# Editing a minibinder against TrmO

The target is the tRNA (N6-threonylcarbamoyladenosine(37)-N6)-methyltransferase TrmO from Eubacteriales, possibly a single domain of it.

Target sequence: MEELRLHPVGHIRREGERVFVEILPAYRPALKGIEEYEYLHLLWWFDQSQDPHSRERLLVKTPHANAPERLGVFATRTPHRPNPIALDVVKVYWVNHGQGLLRIDQSDAWDGTPVLDIKPYVPGCDRVEGAGTPAWHQGWAQSRAEKTK

Starting binder sequence: MIRGRLLKAIPLPQARVKFLAKVEEDGQERYGWRRIPAASLARHSNNGELSRALTRRFLDNLLNSDDDDID

In silico complex, binder last:
């Protein structure tokens, strides 16, 4: 089986409660035009779950009382999966092209976490009205909540 | 030494607008979308240039607030 190579294009940076994506100098030209988007897909690497034991996991125990006891990892967002890639939708508060900085609203990633890629959130491609989900998702938020304070 | 440039404006409900602007200060350029009453943007922009007052409020909000409504 042929192996694929990935390399980070940037990192998560945390300064107090503020979260940034810092893009490495070599990739900063790829940010051209990104400021026209309010939301982005952020792909980052769970570098704390890349050990062979974590990456061989195919089933995961669920933490929700109304969910099946175990689910396949592809039916979840667990970090313990064959390729520990995280996928977030983030709101962008501002972009500084010269420093390769994007201030974003939130991320579960720790300071220094590798960022693999960024894609724009495009409503015509990414929003699916009425998408079916499991019954145990009943009552879950249907969109991201914005901070109000 | 602060300059603000309006790049785009999109109408929102309740006589509001979201706008994309560039602010330059001390060799730093930042871009961001913010929300404001449409009338306020109209009063504070001319030929794509933001007033100094709105530019300062825009930059302060970018740097210091999690709320992209600047009014």
């Amino acid at each position: 089986m042929e192996e694929l190579r990935l390399h980070p294009v940037g990192h998560i940076r945390r300064e107090g409660e503020r979260v940034f994506v810092e893009i490495l100098p070599a990739y900063r030209p790829a940010l051209k035009g990104i400021e026209e988007y309010e939301y982005l897909h952020l792909l980052w690497w769970f570098d704390q779950s890349q050990d062979p034991h974590s990456r061989e996991r195919l089933l995961v125990k669920t933490p929700h009382a109304n969910a099946p006891e175990r689910l396949g990892v592809f039916a979840t967002r667990t970090p313990h999966r064959p390729n520990p890639i995280a996928l977030d939708v983030v709101k962008v508060y501002w972009v500084n092209h010269g420093q390769g900085l994007l201030r974003i609203d939130q991320s579960d990633a720790w300071d220094g976490t590798p960022v693999l890629d960024i894609k724009p959130y495009v409503p015509g491609c990414d929003r699916v009205e009425g998408a079916g989900t499991p019954a145990w998702h009943q009552g879950w938020a249907q969109s991201r909540a914005e901070k109000t304070k | 030494m602060i300059r603000g440039r309006l790049l785009k404006a999109i109408p929102l409900p309740q006589a509001r607008v979201k706008f994309l602007a560039k602010v330059e200060e001390d060799g730093q350029e930042r871009y961001g979308w913010r929300r404001i009453p449409a009338a306020s943007l109209a009063r504070h922009s001319n030929n794509g240039e933001l007033s100094r007052a709105l530019t300062r409020r825009f930059l302060d909000n970018l740097l210091n607030s999690d709320d992209d409504d600047i009014d």

All structures and effects on binding described here are computational predictions, not measurements.

## Trial 1: Asp66→Tyr

With Asp66→Tyr, the predicted complex appears less stable than the starting design's. Asp66, in a binder loop, rests against the target's Tyr93 and forms a salt bridge with its Arg103. Tyrosine removes the charge and adds bulk, either of which could hurt, but the variant has no reliable pose to inspect. The starting design remains the parent, the best design so far.

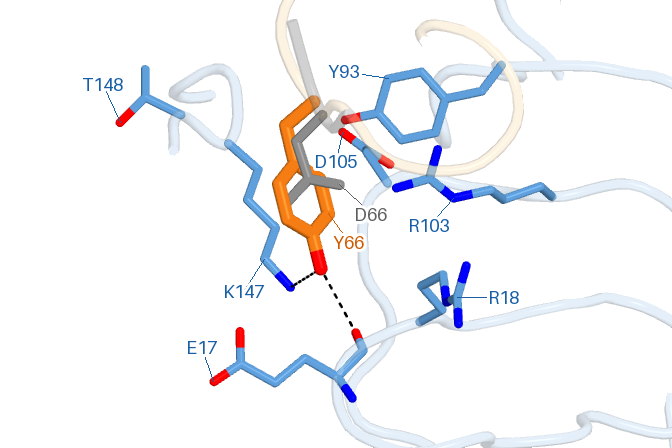
Asp66→Tyr near the target's Tyr93 and Arg103, with the old side chain gray, the new one orange and target residues blue. Only one of the repeated predictions is pictured each time, with dashes for its possible hydrogen bonds; the discussion ignores those that don't recur across predictions.

## Trial 2: Arg30→Tyr

Arg30→Tyr brings a predicted improvement in target engagement. On the binder's third strand, arginine lies against the target's Trp94, while tyrosine covers both Trp94 and Asn96. A flat, rigid ring plausibly fits this strand surface better than a flexible charged chain, outweighing the loss of a backbone hydrogen bond from binder Leu62 to target Arg103. This variant becomes the parent.

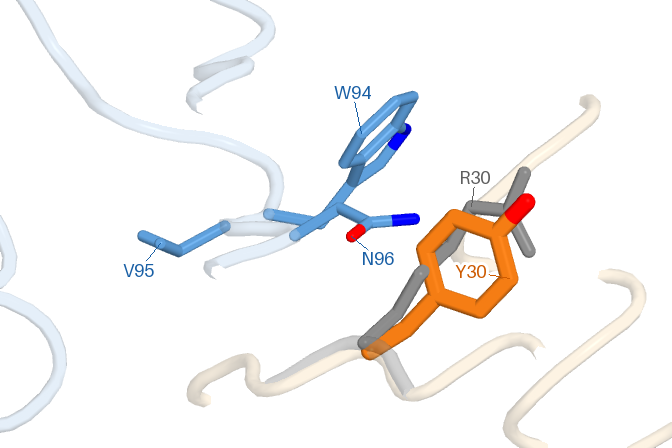
Arg30→Tyr beside the target's Trp94, Val95 and Asn96.

## Trial 3: Lys18→Gly, Gln28→Asn, Glu29→Ala, Tyr30→Asp

These edits leave the binder's predicted hold far looser, with no dependable pose. In the parent, Lys18 on the second strand pairs with the target's Glu38, Gln28 hydrogen-bonds to its Asn96 and Gln99, and Tyr30 covers its Trp94 and Asn96. Binder Glu29 only grazes the surface. Every replacement is smaller, so several contacts may fail together. None is kept.

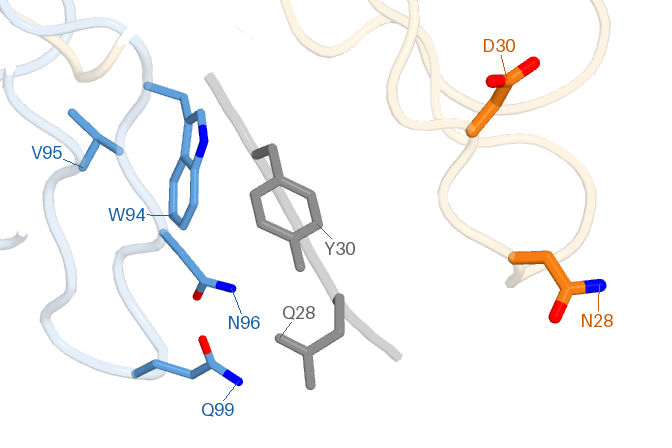
Tyr30→Asp and Gln28→Asn, laid onto the parent's pose, near the target's Trp94, Asn96 and Gln99.

## Trial 4: Tyr30→Thr, Arg34→Tyr, Asp66→Gly

This variant is predicted to bind far more loosely than the parent. Thr30 still touches the target's Trp94 but no longer its Asn96. Tyr34 loses the hydrogen bond that Arg34, on the third strand, donates to the target's Tyr93 backbone, and Gly66 cannot pair with the target's Arg103. New contacts from binder Leu62 and Asp67 apparently do not compensate. The parent stays.

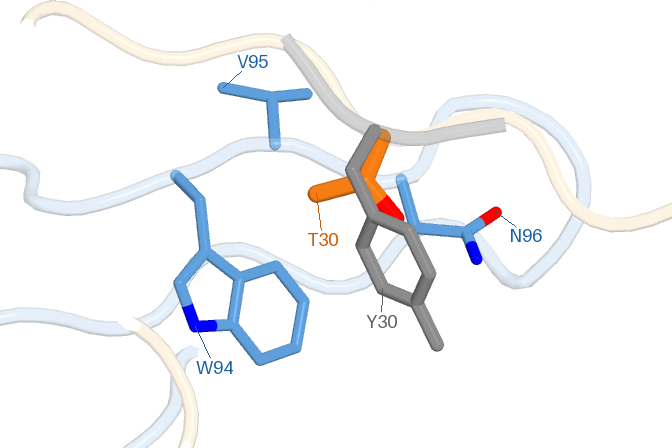
Tyr30→Thr beside the target's Trp94, Val95 and Asn96.

## Trial 5: Leu20→Lys, Gln28→Ala, Tyr30→Phe, Asp66→Leu

With these edits, predicted binding weakens sharply and no trustworthy pose emerges. Leu20, on the second strand, lies against the target's Glu35 and Glu36, so lysine might seem a natural match. However, Ala28 and Leu66 also remove polar groups that bond to the target, and Phe30 drops a hydroxyl. Neither the lysine nor the phenylalanine can be judged alone, and the set is discarded.

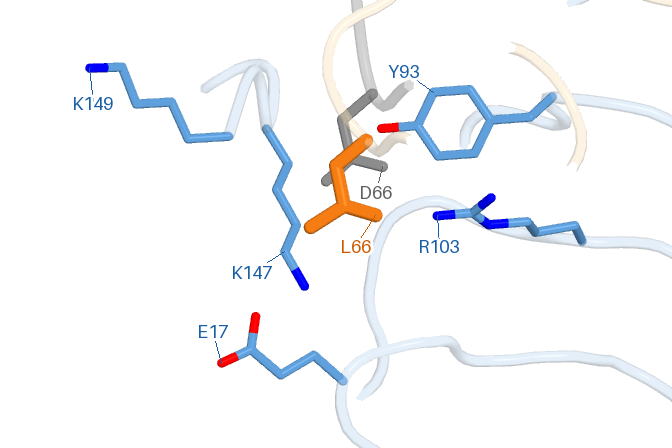
Asp66→Leu near the target's Tyr93 and Arg103.

## Trial 6: Ala15→Asp

Ala15→Asp is probably neutral for predicted binding. This binder loop position makes no lasting contact with the target as either residue, so the added charge has no evident partner to attract or repel. The parent is unchanged.

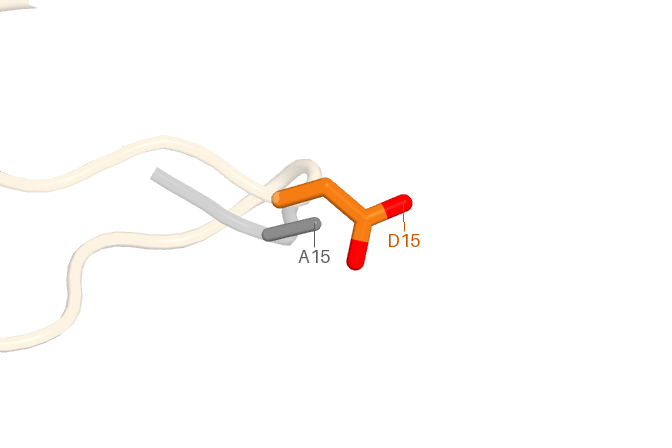
Ala15→Asp, with no target residue close enough to draw.

## Trial 7: Trp33→Pro, Arg34→Trp, Leu62→Arg, Asn64→Gln

Carrying these edits, the modelled complex appears less stable than the parent's. Trp33, on the third strand, hydrogen-bonds to the backbone of the target's Glu35 and Glu36 and leans on its Glu36 and Glu38. Proline, which has no hydrogen-bond donor, keeps only the Glu38 contact. Trp34 loses the bond to target Tyr93, and Arg62, in the second helix, leaves target Trp94.

The pose shifts, with Gln64 merely brushing a different patch, binder Leu63 leaving target Trp94, and binder Asp66 parting from target Arg103. The edits are dropped.

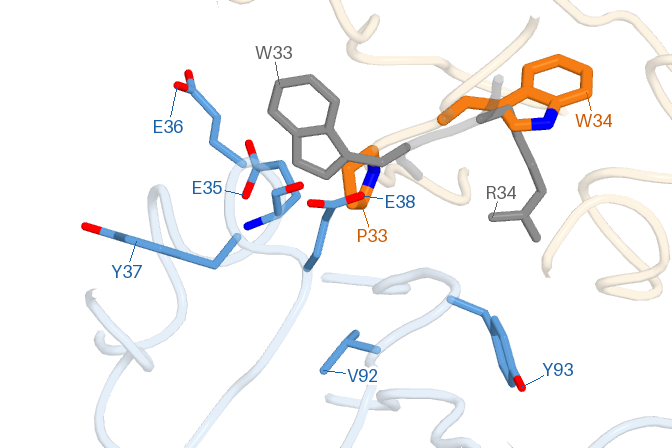
Trp33→Pro and Arg34→Trp near the target's Glu35, Glu36, Glu38 and Tyr93.

## Trial 8: Gln14→Asn, Ala15→Asp, Asn61→His, Asp67→Ser

The predicted result of this set is better engagement of the target. Position 61 lies in the second helix and the others in loops, and none touches the target steadily before or after. Binder Asp68 is no longer close to the target's Glu38, which may ease repulsion, but direct contacts do not explain the gain. Ala15→Asp was neutral alone, and the rest are not tested singly. All are carried forward in the new parent.

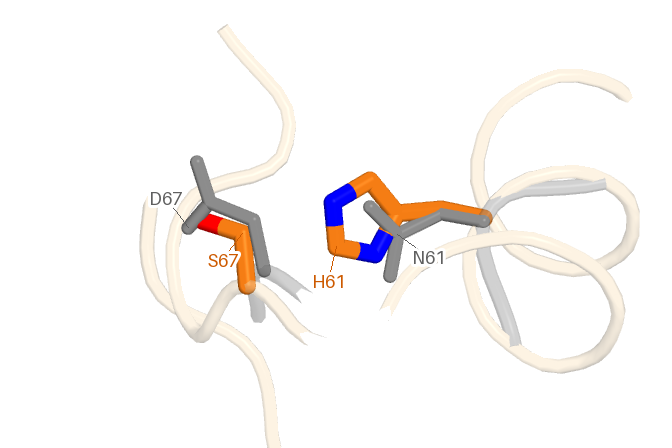
Asp67→Ser and Asn61→His, with no target residue close enough to draw.

## Trial 9: Leu20→Phe

Leu20→Phe leaves the predicted grip on the target far looser. Phenylalanine lies against the target's Glu35 and Glu36 just as leucine does, but binder Trp33 loses its hydrogen bond to the Glu35 backbone. The larger ring may crowd the tryptophan out of position. Leucine stays.

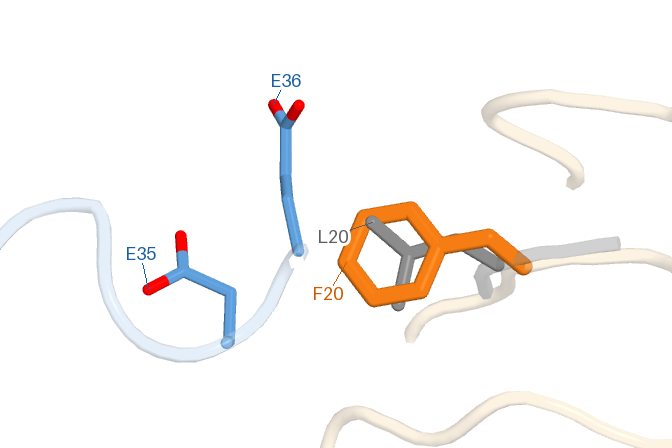
Leu20→Phe against the target's Glu35 and Glu36.

## Trial 10: Lys18→Tyr, Trp33→Asn, Arg34→Ile, Leu62→Phe

The predictions make this variant a much looser binder than the parent. Tyr18 touches the target's Glu38 but cannot form lysine's salt bridge. Asn33 only skims the surface that tryptophan bonds to, and Ile34 has no side-chain donor for the target's Tyr93 backbone. Phe62 stays on target Trp94 and adds a backbone bond to target Arg103, while binder Arg35 pairs with target Glu38. These gains seem too small to offset the losses, and the parent stands.

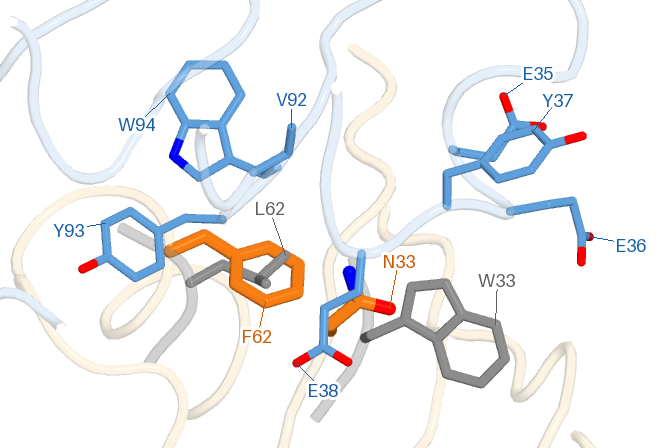
Trp33→Asn and Leu62→Phe near the target's Glu35, Glu36, Glu38 and Trp94.

## Trial 11: Lys18→Leu, Glu29→Asp, Asp68→Glu

With these edits, predicted binding weakens. Leu18 gives up the salt bridge to the target's Glu38, although binder Arg35 forms one instead. In the binder's tail, Glu68 retains the salt bridge to target Lys91, but the longer side chain brings its negative charge close to target Glu38. Asp29 remains peripheral. The lost lysine and the added repulsion are both plausible causes, and nothing is kept.

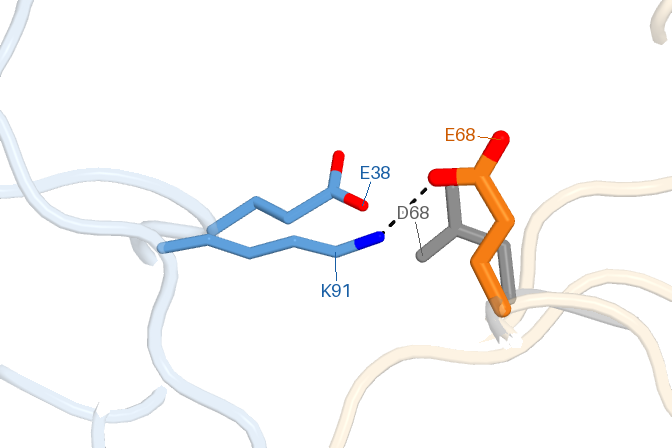
Asp68→Glu near the target's Glu38 and Lys91.

## Trial 12: Glu29→Asp

Glu29→Asp probably makes no difference to predicted binding. Either acid on the third strand only grazes the target's Val95, Asn96 and His97, and binder Gln28 gains packing against target Gln99 without evident benefit. This points to the edits at 18 and 68 as the source of the loss in trial 11. The parent keeps Glu29.

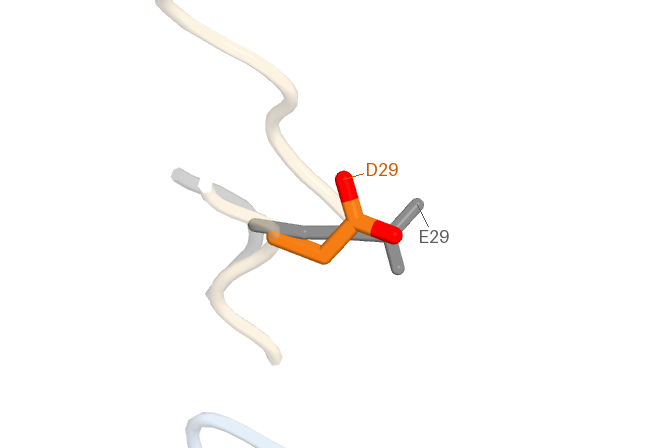
Glu29→Asp, with no target residue close enough to draw.

## Trial 13: Lys8→Arg, Lys18→Arg, Glu29→Lys, Asp68→Asn

Carrying this set, the computed complex appears less stable than the parent's. Arg8, on the first strand, and Arg18 preserve the lysines' salt bridges to the target's Glu36 and Glu38, respectively, and Lys29 stays at the margin. Asn68 trades the salt bridge with target Lys91 for hydrogen bonds to that residue and target Glu146. The lost charge pair is the most visible suspect, though it is not isolated. The set is dropped.

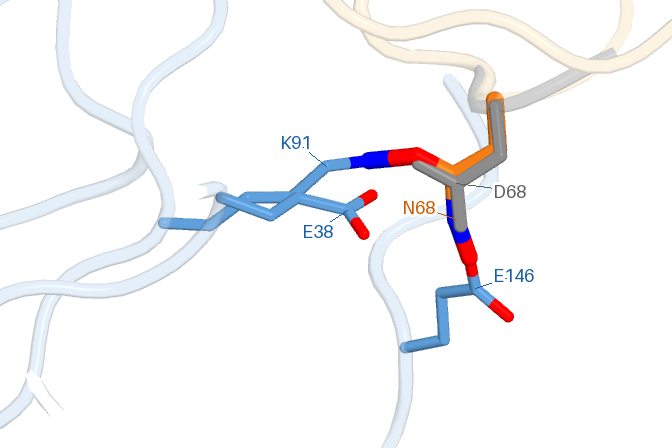
Asp68→Asn near the target's Glu38, Lys91 and Glu146.

## Trial 14: Phe58→Tyr

Phe58→Tyr yields no real change in predicted engagement. Neither ring at this position in the second helix makes steady contact with the target, so the hydroxyl adds nothing to the interface. Binder Gln28 again picks up packing against target Gln99 with no apparent effect. Phe58 stays.

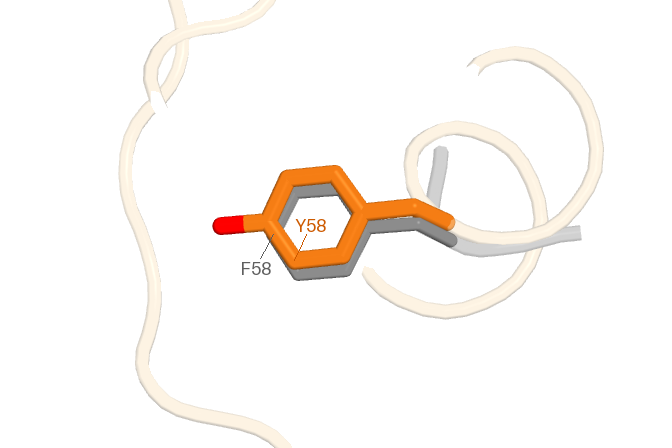
Phe58→Tyr, with no target residue close enough to draw.

## Trial 15: Tyr30→Ala

Tyr30→Ala loosens the binder's predicted hold. Alanine loses the ring's contacts with the target's Trp94 and Asn96 and only brushes its Val95. Binder Gln28 also loses its bond to target Asn96, and binder Leu63 comes away from target Trp94, although binder Asp66 gains a backbone bond to target Tyr93. The tyrosine thus seems to support neighboring contacts as well as its own, and it is retained.

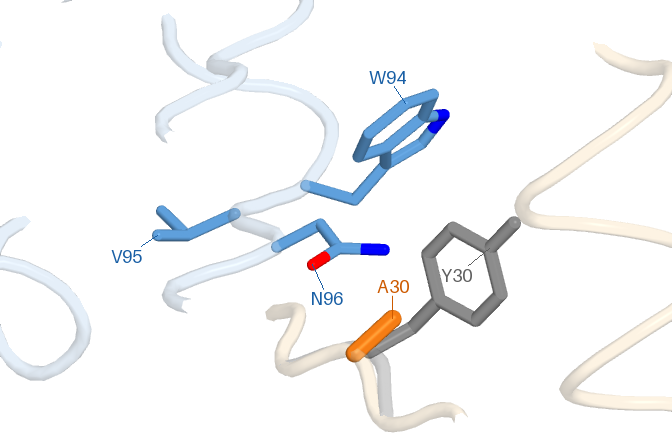
Tyr30→Ala beside the target's Trp94, Val95 and Asn96.

## Trial 16: Pro37→Ser, Leu50→Phe, Thr55→Ala

This variant is predicted to bind more tightly than the parent. The edits fall in the third strand, a loop and the second helix, respectively, and none makes lasting contact with the target in either form. Contacts do not explain the gain. The binder's own fold might benefit, since alanine suits a helix better than threonine and proline usually disrupts strands. The edits pass together into the new parent.

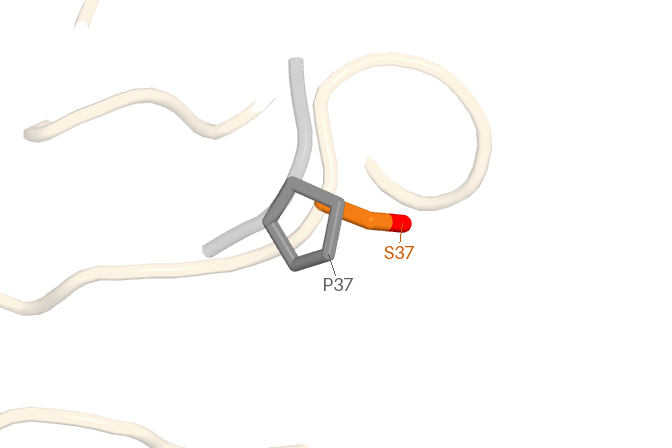
Pro37→Ser, with no target residue close enough to draw.

## Trial 17: Leu20→Phe

With Leu20→Phe on this parent, predicted binding weakens. The ring still meets the target's Glu35 and Glu36, and binder Trp33 again loses its bond to the Glu35 backbone. Trp33 also stops packing against target Glu36, as does binder Lys18 against target Glu38. Seeing the same bond fail in both backgrounds supports the inference that phenylalanine crowds its neighbors. Leucine stays.

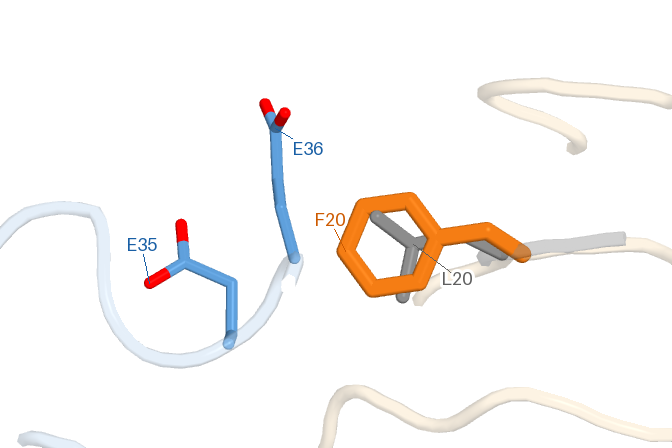
Leu20→Phe beside the target's Glu35 and Glu36.

## Trial 18: Asn46→Ser, Glu49→Arg, His61→Asn

These edits probably make a worse binder, according to the predictions. Loop positions 46 and 49 and helix position 61 have no steady target contact before or after. Binder Asp66 stops resting on target Tyr93, but the contacts otherwise offer no explanation. His61→Asn reverses part of trial 8, yet it cannot be singled out from the loop edits. The parent stands.

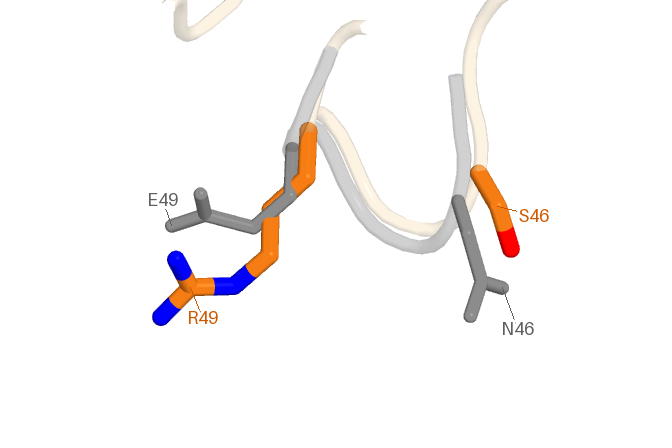
Asn46→Ser and Glu49→Arg, with no target residue close enough to draw.

## Trial 19: Tyr30→Met, Tyr31→His, Arg34→Val, Leu63→Glu

Carrying these edits, the predicted complex appears far less stable than the parent's. Met30 still covers the target's Trp94 and Asn96. Next along the strand, His31 keeps tyrosine's backbone pairing with target Val95 and its contact with target Glu35, but loses target His97. Val34 cannot bond to target Tyr93 as arginine does, and Glu63 gives up leucine's packing on target Trp94.

Binder Trp33 also loses its grip on target Glu36. New backbone bonds to the target's Arg18 and Tyr93 apparently cannot replace these side-chain contacts, and the set is discarded.

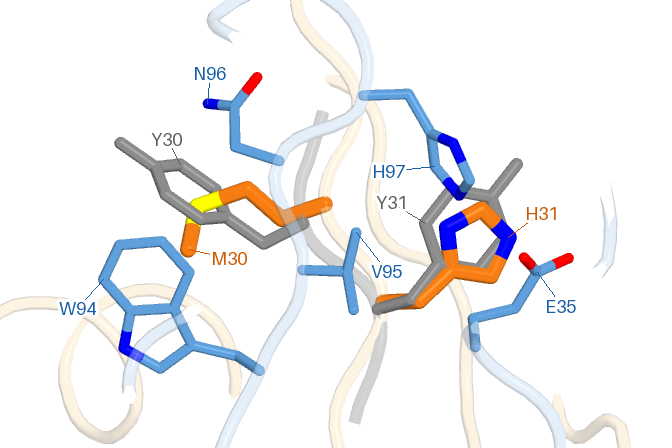
Tyr31→His and Tyr30→Met near the target's Glu35, Trp94, Asn96 and His97.

## The best design

The best design comes from trial 16. It carries Gln14→Asn, Ala15→Asp, Arg30→Tyr, Pro37→Ser, Leu50→Phe, Thr55→Ala, Asn61→His and Asp67→Ser. It has a confidently modelled interface and is predicted to bind far better than the starting design.

Final binder sequence: MIRGRLLKAIPLPNDRVKFLAKVEEDGQEYYGWRRISAASLARHSNNGEFSRALARRFLDHLLNSDSDDID

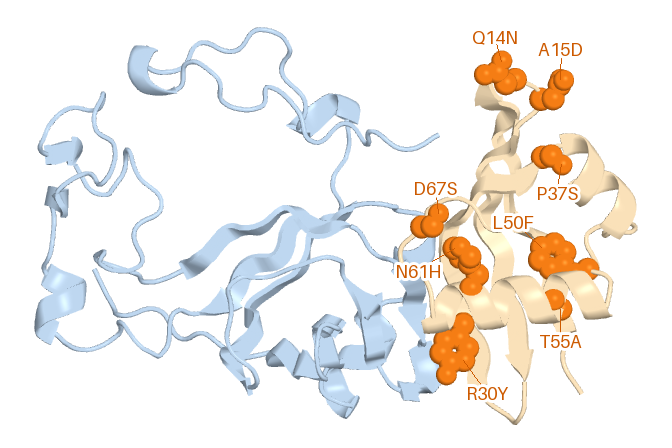
The whole final complex, with the target pale blue, the binder pale orange and side chains that differ from the start as orange spheres.

## What the predictions favor against TrmO

The predictions favor a binder strand laid along the target's Tyr93 to Asn96, with binder Tyr31 pairing backbone to backbone with target Val95. Binder position 30 does best with tyrosine spanning the target's Trp94 and Asn96, as single edits comparing it with arginine and alanine show. Binder Leu62 and Leu63 add nonpolar cover on target Trp94. Long polar side chains flank the patch, with binder Gln28 reaching the target's Asn96 and Gln99, and binder Arg34 its Tyr93 backbone.

At the target's acidic Glu35, Glu36 and Glu38, the favored arrangement is binder Trp33 bonding to the backbone, a modestly sized Leu20 nearby, and Lys8 and Lys18 supplying positive charge. The target's Arg103 and Lys91 are matched by short acids, binder Asp66 and Asp68.

The clearest edits to avoid are phenylalanine at binder position 20, alanine at 30 and tyrosine at 66. Replacing binder Lys18, Trp33, Arg34 or Asp68 also accompanies predicted losses, though only in combined edits, and negative charge near target Glu38 looks unhelpful. Positions away from the interface remain worth varying, since grouped edits there move predicted binding in both directions.